Student: The target is an MPN domain-containing protein from Chloroflexota.

Target sequence: MSFQKTISDQILLPIKIQRRLLAELINHSLEDDPNESCGLLLGTGDDADELHRMSNIADKPISRFTMDSDELLKAQEKVNKTKREFVAIYHSHTFTQGYPSKTDIKNAVAVASIATRHVIVSLVEKTRPVVRAFSINGDSVVTELVIETDGEPYRASD

Starting nanobody sequence: EVQLLESGGGEVQPGGSLRLSCAASGFDFRVSTMSWYRQAPGKQREWVSVINLFGYTDYAESVKGRFTISRDNAKNTLYLQMSSLRAEDTAVYYCAKAREGFGPFDEEDYDYWGQGTLVTVKP

Predicted structure:
Amino acid sequence: MSFQKTISDQILLPIKIQRRLLAELINHSLEDDPNESCGLLLGTGDDADELHRMSNIADKPISRFTMDSDELLKAQEKVNKTKREFVAIYHSHTFTQGYPSKTDIKNAVAVASIATRHVIVSLVEKTRPVVRAFSINGDSVVTELVIETDGEPYRASD
Amino acid sequence: EVQLLESGGGEVQPGGSLRLSCAASGFDFRVSTMSWYRQAPGKQREWVSVINLFGYTDYAESVKGRFTISRDNAKNTLYLQMSSLRAEDTAVYYCAKAREGFGPFDEEDYDYWGQGTLVTVKP
């Protein structure tokens, strides 16, 4: 447990998302714009190996997301069958920055038993999507994660 | 067609217990988000408890620690176990089904409602 005690800046917990998955996540989000995209990153531990697009069936999809229950059940069957888990839930913010909203935090608490990591793509600047990742636990504590791609930290275009 | 039928209401002394049931049909209960709401005479309907497809539960502060929501997917039945009942728990209790999907839900997102079952806690 010395992880927290050593250096706070150098002990950022990672989520491993290869460049091909980041590209697919961004593509999905741009395809669905101005509606919020949503979906799952499947894999083991903190290592995502598959992106699973979900339909956003929210009544107000420009500002909310709601995953389809049948699609979610099929995704759970898939991770069970392949002995994997949900590494993260992702969605986009089409008109706002990439920090989770109060609604996002409330939703994240409701599913903390199956996924505690959340990946948000901000499309507030459509030509420069920004991807951020967070851990949101059952006490509503939000901790930003470092996205690692191909063994290196992710850096959005600057 | 979606049908929700509540039962188990009745009169009870303060400190007593009741178990409400909601028999559900016409939809895939297994993957649905379900809530209990209640409405006292002359008051606005209020949320009591929720359960989602993953077994997450939550409760209004006024009932937390006294009420337990549960579901039996094999019987398509939602339950509310109420204990340590108080006079302010007197209300008609409604079973409600949220619209399809997974997400945070407000009252307007509940598209099907039962007829209700009356719970009376004697003064």

Tutor: The structures and the changes in binding discussed here are all predicted, not measured.

Student: The first candidate makes the binder edits R30A and F54W. R30, in CDR1, grazes target L73, while F54, in CDR2, rests against target L72, Q76 and I114. How does it fare?

Tutor: It comes out behind the starting sequence in the prediction. The complex cannot be modelled reliably, so no contacts explain the result, and neither edit can be singled out.

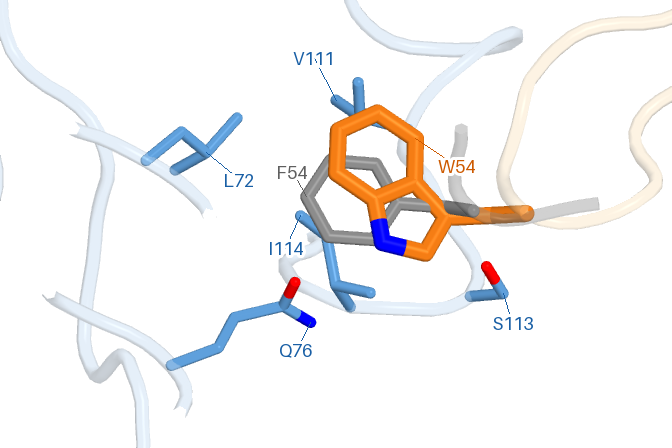
Binder edit F54W near target L72, Q76 and I114, with the old side chain gray, the new one orange and target residues blue. Throughout, dashed lines are the polar contacts of just the one model drawn; the text goes by what most predictions agree on, which may be fewer bonds.

Student: What about E100G, in the binder's CDR3? The glutamate only brushes target I57 and T66.

Tutor: That comes out far ahead in the prediction and becomes the parent sequence, the one later edits build on. The glycine lightly contacts target I57, T66, M67 and S69. Binder F105 gains packing against target K106 and A110, and binder F54 against target V111, although binder F102 loses its backbone hydrogen bond with target M67. Removing the side chain probably gives the loop room or flexibility to settle differently.

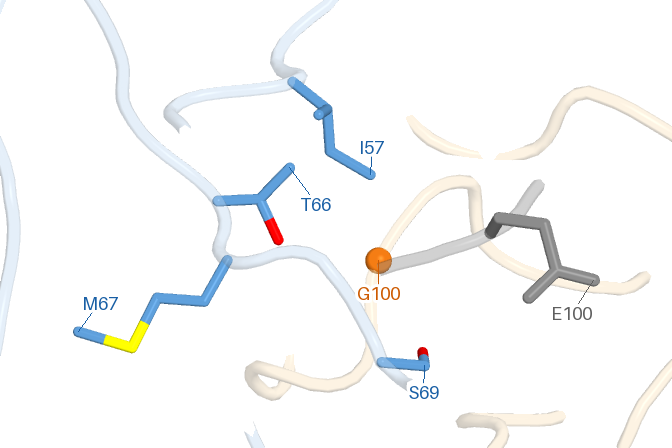
Binder edit E100G beside target I57, T66, M67 and S69.

Student: Binder R99 now lies against target A58 and D59. What does R99N do?

Tutor: The prediction puts it behind the parent sequence. Asparagine makes only glancing contacts with target I57 and M67 to S69, and binder D109 ends up near the similarly negative target D59. Arginine's reach and positive charge may suit this acidic spot.

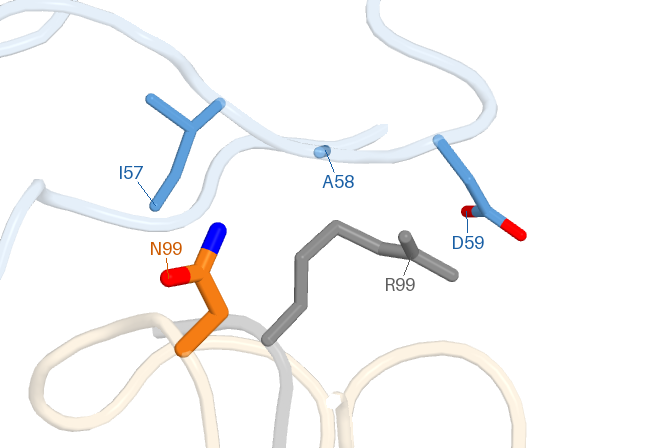
Binder edit R99N beside target I57, A58 and D59.

Student: And G100K, where the binder's glycine skims target I57, T66, M67 and S69?

Tutor: It comes out far behind, with no dependable model of the complex. A long, charged side chain may be hard to accommodate here, as the earlier glutamate also suggests.

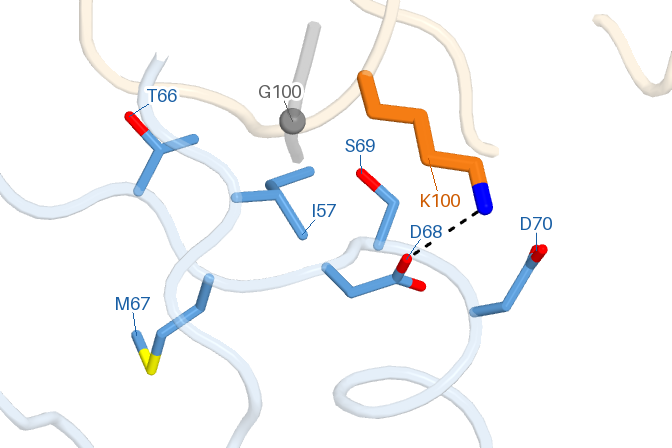
Binder edit G100K near target I57, T66, M67 and S69.

Student: The next candidate pairs Y56G with D106E. Binder Y56 sits against target V109 and A110, and binder D106 forms a salt bridge with target R64.

Tutor: This pair falls behind in the prediction. Glycine keeps just a trace of contact with target A110, and glutamate leans on target R64 without the salt bridge. Lost packing, lost charge pairing or both could be responsible.

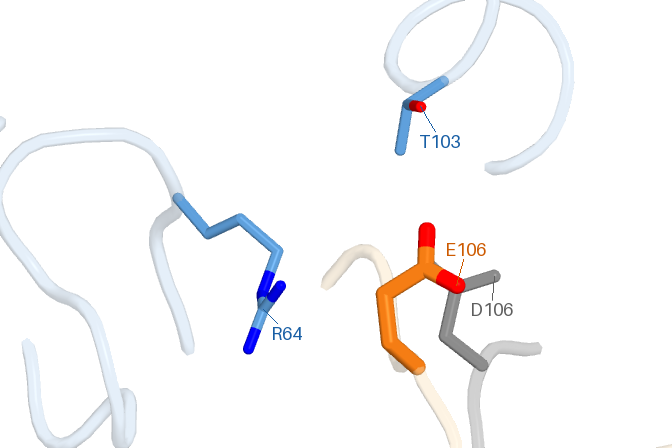
Binder edit D106E beside target R64 and T103.

Student: How about L53I with R99F? Binder L53 contacts target L72, and binder R99 contacts target A58 and D59.

Tutor: Together they come out behind. Isoleucine finds no lasting contact, and phenylalanine only grazes target I57 and T66. Binder F105 also leaves target K106 and A110, and binder E108 loses its salt bridge with target K60. These losses may explain the result, but the edits' effects cannot be separated.

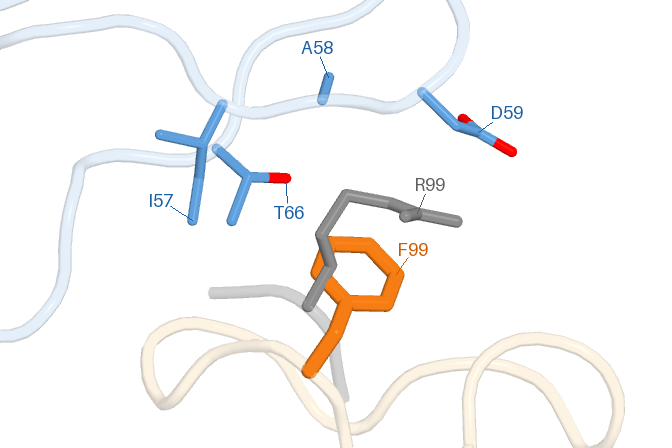
Binder edit R99F near target I57, A58, D59 and T66.

Student: The backbone of binder G101 makes a hydrogen bond to target S69. What happens with G101Q?

Tutor: In the prediction it lands far behind the parent sequence. Its placement on the target is uncertain, so it is only a guess that glutamine is too long or polar for this spot.

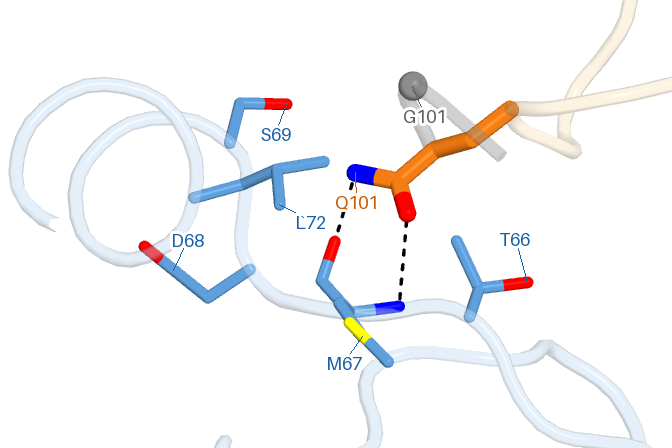
Binder edit G101Q near target T66, M67, S69 and L72.

Student: And G101V, replacing that same glycine with its bond to target S69?

Tutor: Valine comes out ahead and joins E100G in the parent sequence. Its backbone forms hydrogen bonds with target T66 and the backbone of M67, while its side chain nestles against target S69 and L72. The backbones of binder F102 and G103 gain bonds to target T66 and N107, respectively. A compact, branched hydrophobic residue probably fills the space and favors an extended backbone that can pair with the target's loop.

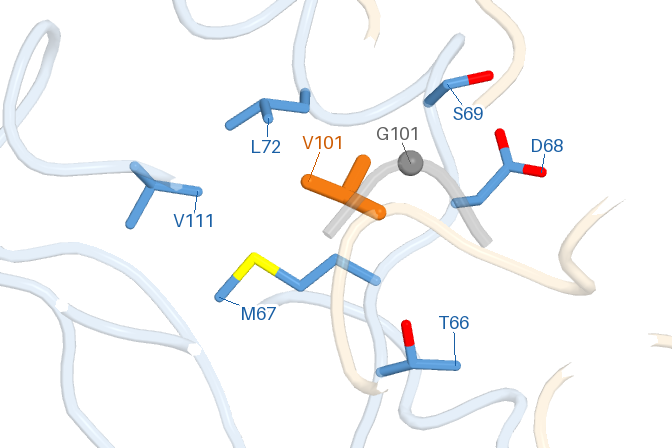
Binder edit G101V among target T66, M67, S69 and L72.

Student: Binder D109 has a salt bridge with target R64. How does D109K compare?

Tutor: It comes out far behind in the prediction. The bridge disappears, and lysine scarcely reaches target D59. Binder R99 also loses its packing with target A58 and D59. Reversing the charge likely turns attraction to the target's arginine into repulsion.

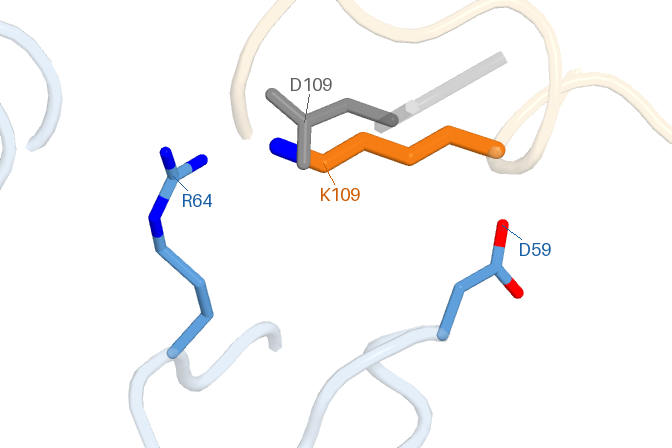
Binder edit D109K near target D59 and R64.

Student: Next are L53F and Y56I, in CDR2. Binder L53 now just brushes target L73, while binder Y56 rests on target V109 and A110.

Tutor: The prediction places this candidate far behind. Without a trustworthy model of the complex, contacts cannot say why, or which edit matters more.

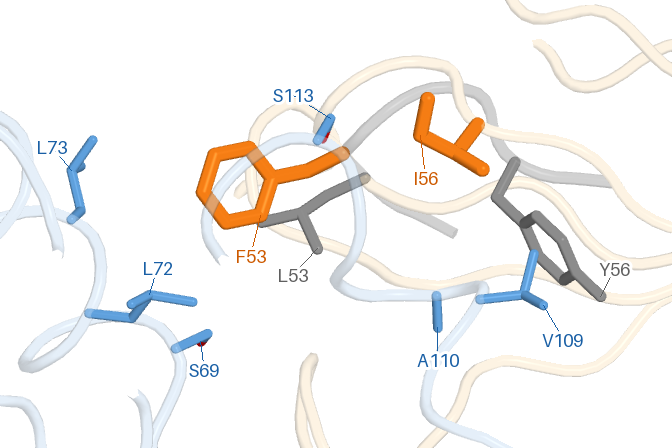
Binder edits L53F and Y56I near target L72, L73, V109 and A110.

Student: What of V101T with G103Y? Binder V101 bonds to target T66 and M67 and touches S69 and L72. The backbone of binder G103 bonds to target N107.

Tutor: They come out behind the parent sequence. Threonine keeps valine's contacts and adds a hydrogen bond to the backbone of target M67. Tyrosine meets target A110, but the bond to N107 is gone. That loss, or the cost of partly burying threonine's hydroxyl, might outweigh the gains, though neither edit is tested alone.

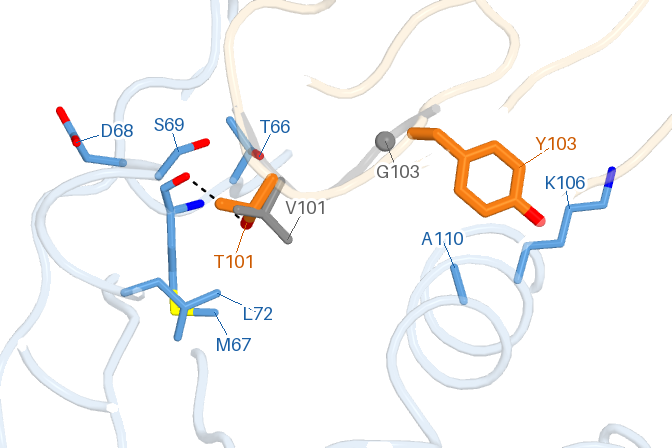
Binder edits V101T and G103Y near target T66, M67, S69, L72 and A110.

Student: In the parent sequence, binder R99 lies along target A58 and D59 and forms a salt bridge with the latter. What does R99W give?

Tutor: A candidate that comes out far behind in the prediction. Tryptophan spreads across target I57, A58, D59 and T66 but cannot make the salt bridge. Broader contact apparently does not replace the charge pairing.

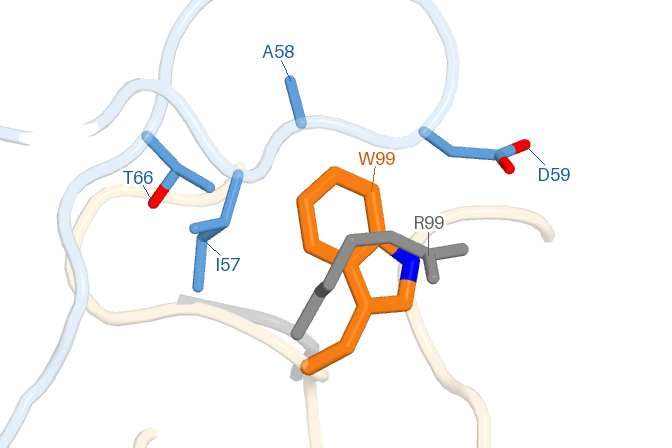
Binder edit R99W beside target I57, A58, D59 and T66.

Student: And R99Q, starting from the same contacts with target A58 and D59?

Tutor: That one comes out behind. Glutamine stays against target D59 and forms hydrogen bonds with its side chain and backbone, but it is neutral. Alongside the other replacements, this suggests that the positive charge matters.

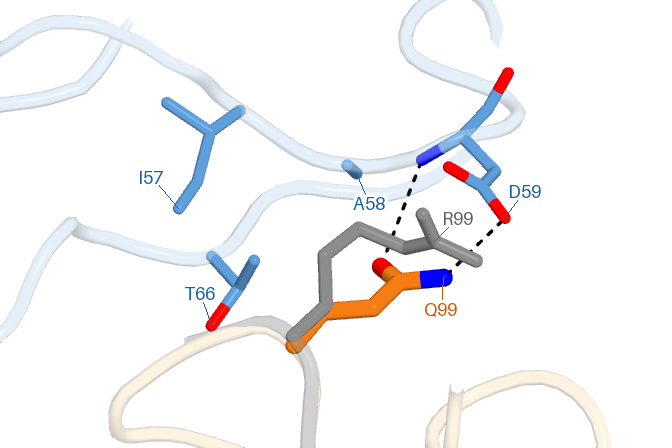
Binder edit R99Q beside target I57, A58, D59 and T66.

Student: Binder G100 has faint contact with target I57, T66 and M67. How does G100A fare?

Tutor: It falls far behind in the prediction. Alanine sits against target T66, and binder R99 loses its packing with target A58. Those small changes hardly explain so large an effect. Since glutamate and lysine also trail glycine, the loop may need a shape that side chains hinder.

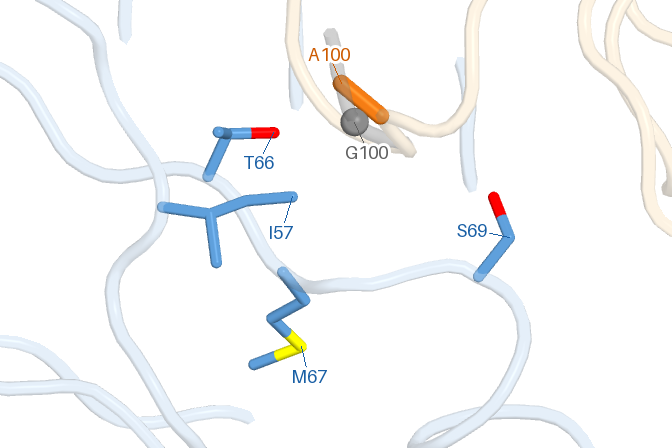
Binder edit G100A beside target I57, T66, M67 and S69.

Student: Another candidate combines N52V and G103Y. Binder N52, in CDR2, makes a hydrogen bond to the backbone of target A110, and the backbone of binder G103 bonds to target N107.

Tutor: This comes out ahead in the prediction, and both edits enter the parent sequence. Valine rests against target A110. Tyrosine lies across target K106, N107 and A110, this time keeping the backbone bond. Binder L53 gains packing with target V111 and I114, and binder D58 forms a salt bridge with target K106, while binder F54 leaves target L72. The pair seems to fit this helical surface better, but neither edit can take the credit alone.

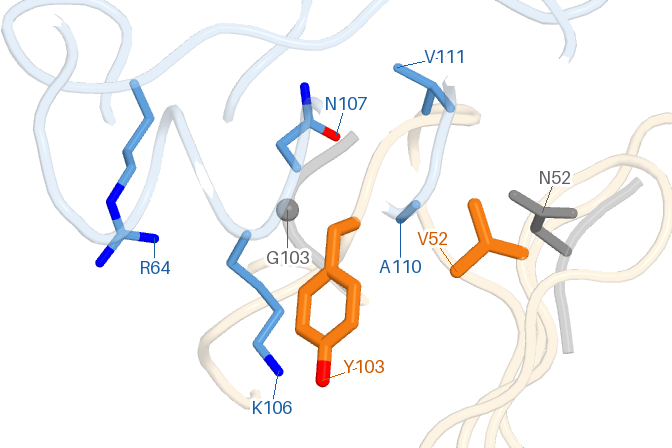
Binder edits N52V and G103Y near target K106, N107, A110 and V111.

Student: What about Y103N, replacing the binder tyrosine that covers target K106, N107 and A110?

Tutor: It comes out far behind the parent sequence. Asparagine makes a hydrogen bond to target N107, but the ring's packing is gone. Binder V52 also loses target A110, and binder L53 loses target V111 and I114. The ring probably both covers the helix and helps seat CDR2.

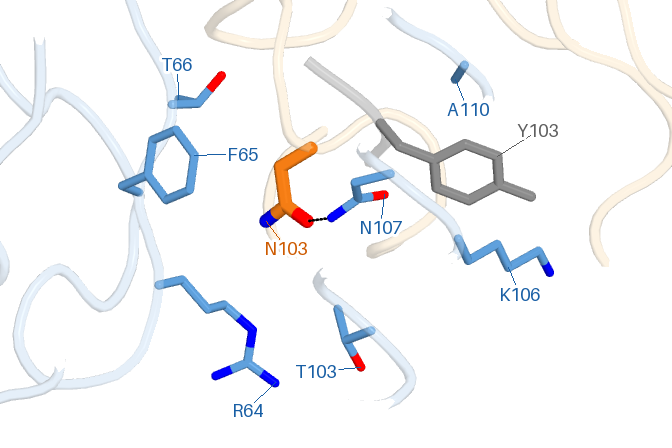
Binder edit Y103N near target K106, N107 and A110.

Student: Which sequence is best overall?

Tutor: The one carrying N52V, E100G, G101V and G103Y. It comes out far ahead of the start in the prediction, and its interface is modelled with confidence.

Final sequence: EVQLLESGGGEVQPGGSLRLSCAASGFDFRVSTMSWYRQAPGKQREWVSVIVLFGYTDYAESVKGRFTISRDNAKNTLYLQMSSLRAEDTAVYYCAKARGVFYPFDEEDYDYWGQGTLVTVKP

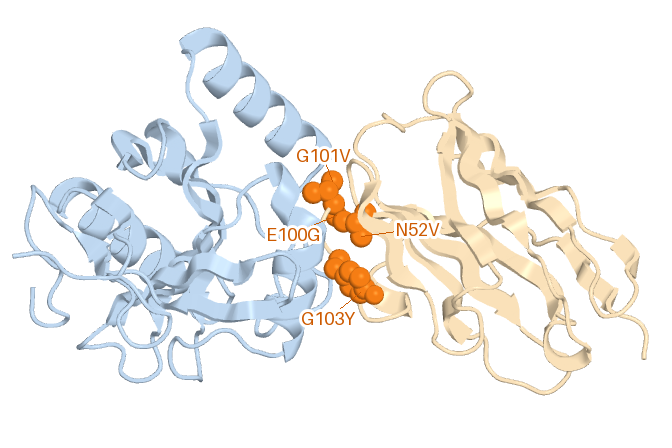
The whole final complex, with the target pale blue, the binder pale orange and side chains that differ from the start as orange spheres.

Student: So what does this target want from a binder?

Tutor: The predictions favor a CDR3 with glycine at 100 and a compact hydrophobic valine at 101, whose backbone bonds to target T66 and M67. Aromatic residues follow. Binder F102 sits among target F65, T66, M67, I89, N107 and V111, and binder F105 meets target R64, T103 and K106, though neither is tested by an edit. Binder Y103 covers the helix around target N107, with hydrophobic support from binder V52, L53 and Y56 on target V109, A110, V111 and I114.

Around that core, the predictions favor complementary charges: binder R99 with target D59, binder D106 and D109 with target R64, and binder D58 with target K106. On the binder, they disfavor a neutral residue at 99, a side chain at 100, a long polar residue at 101, a small polar replacement for the ring at 103, and a positive charge at 109.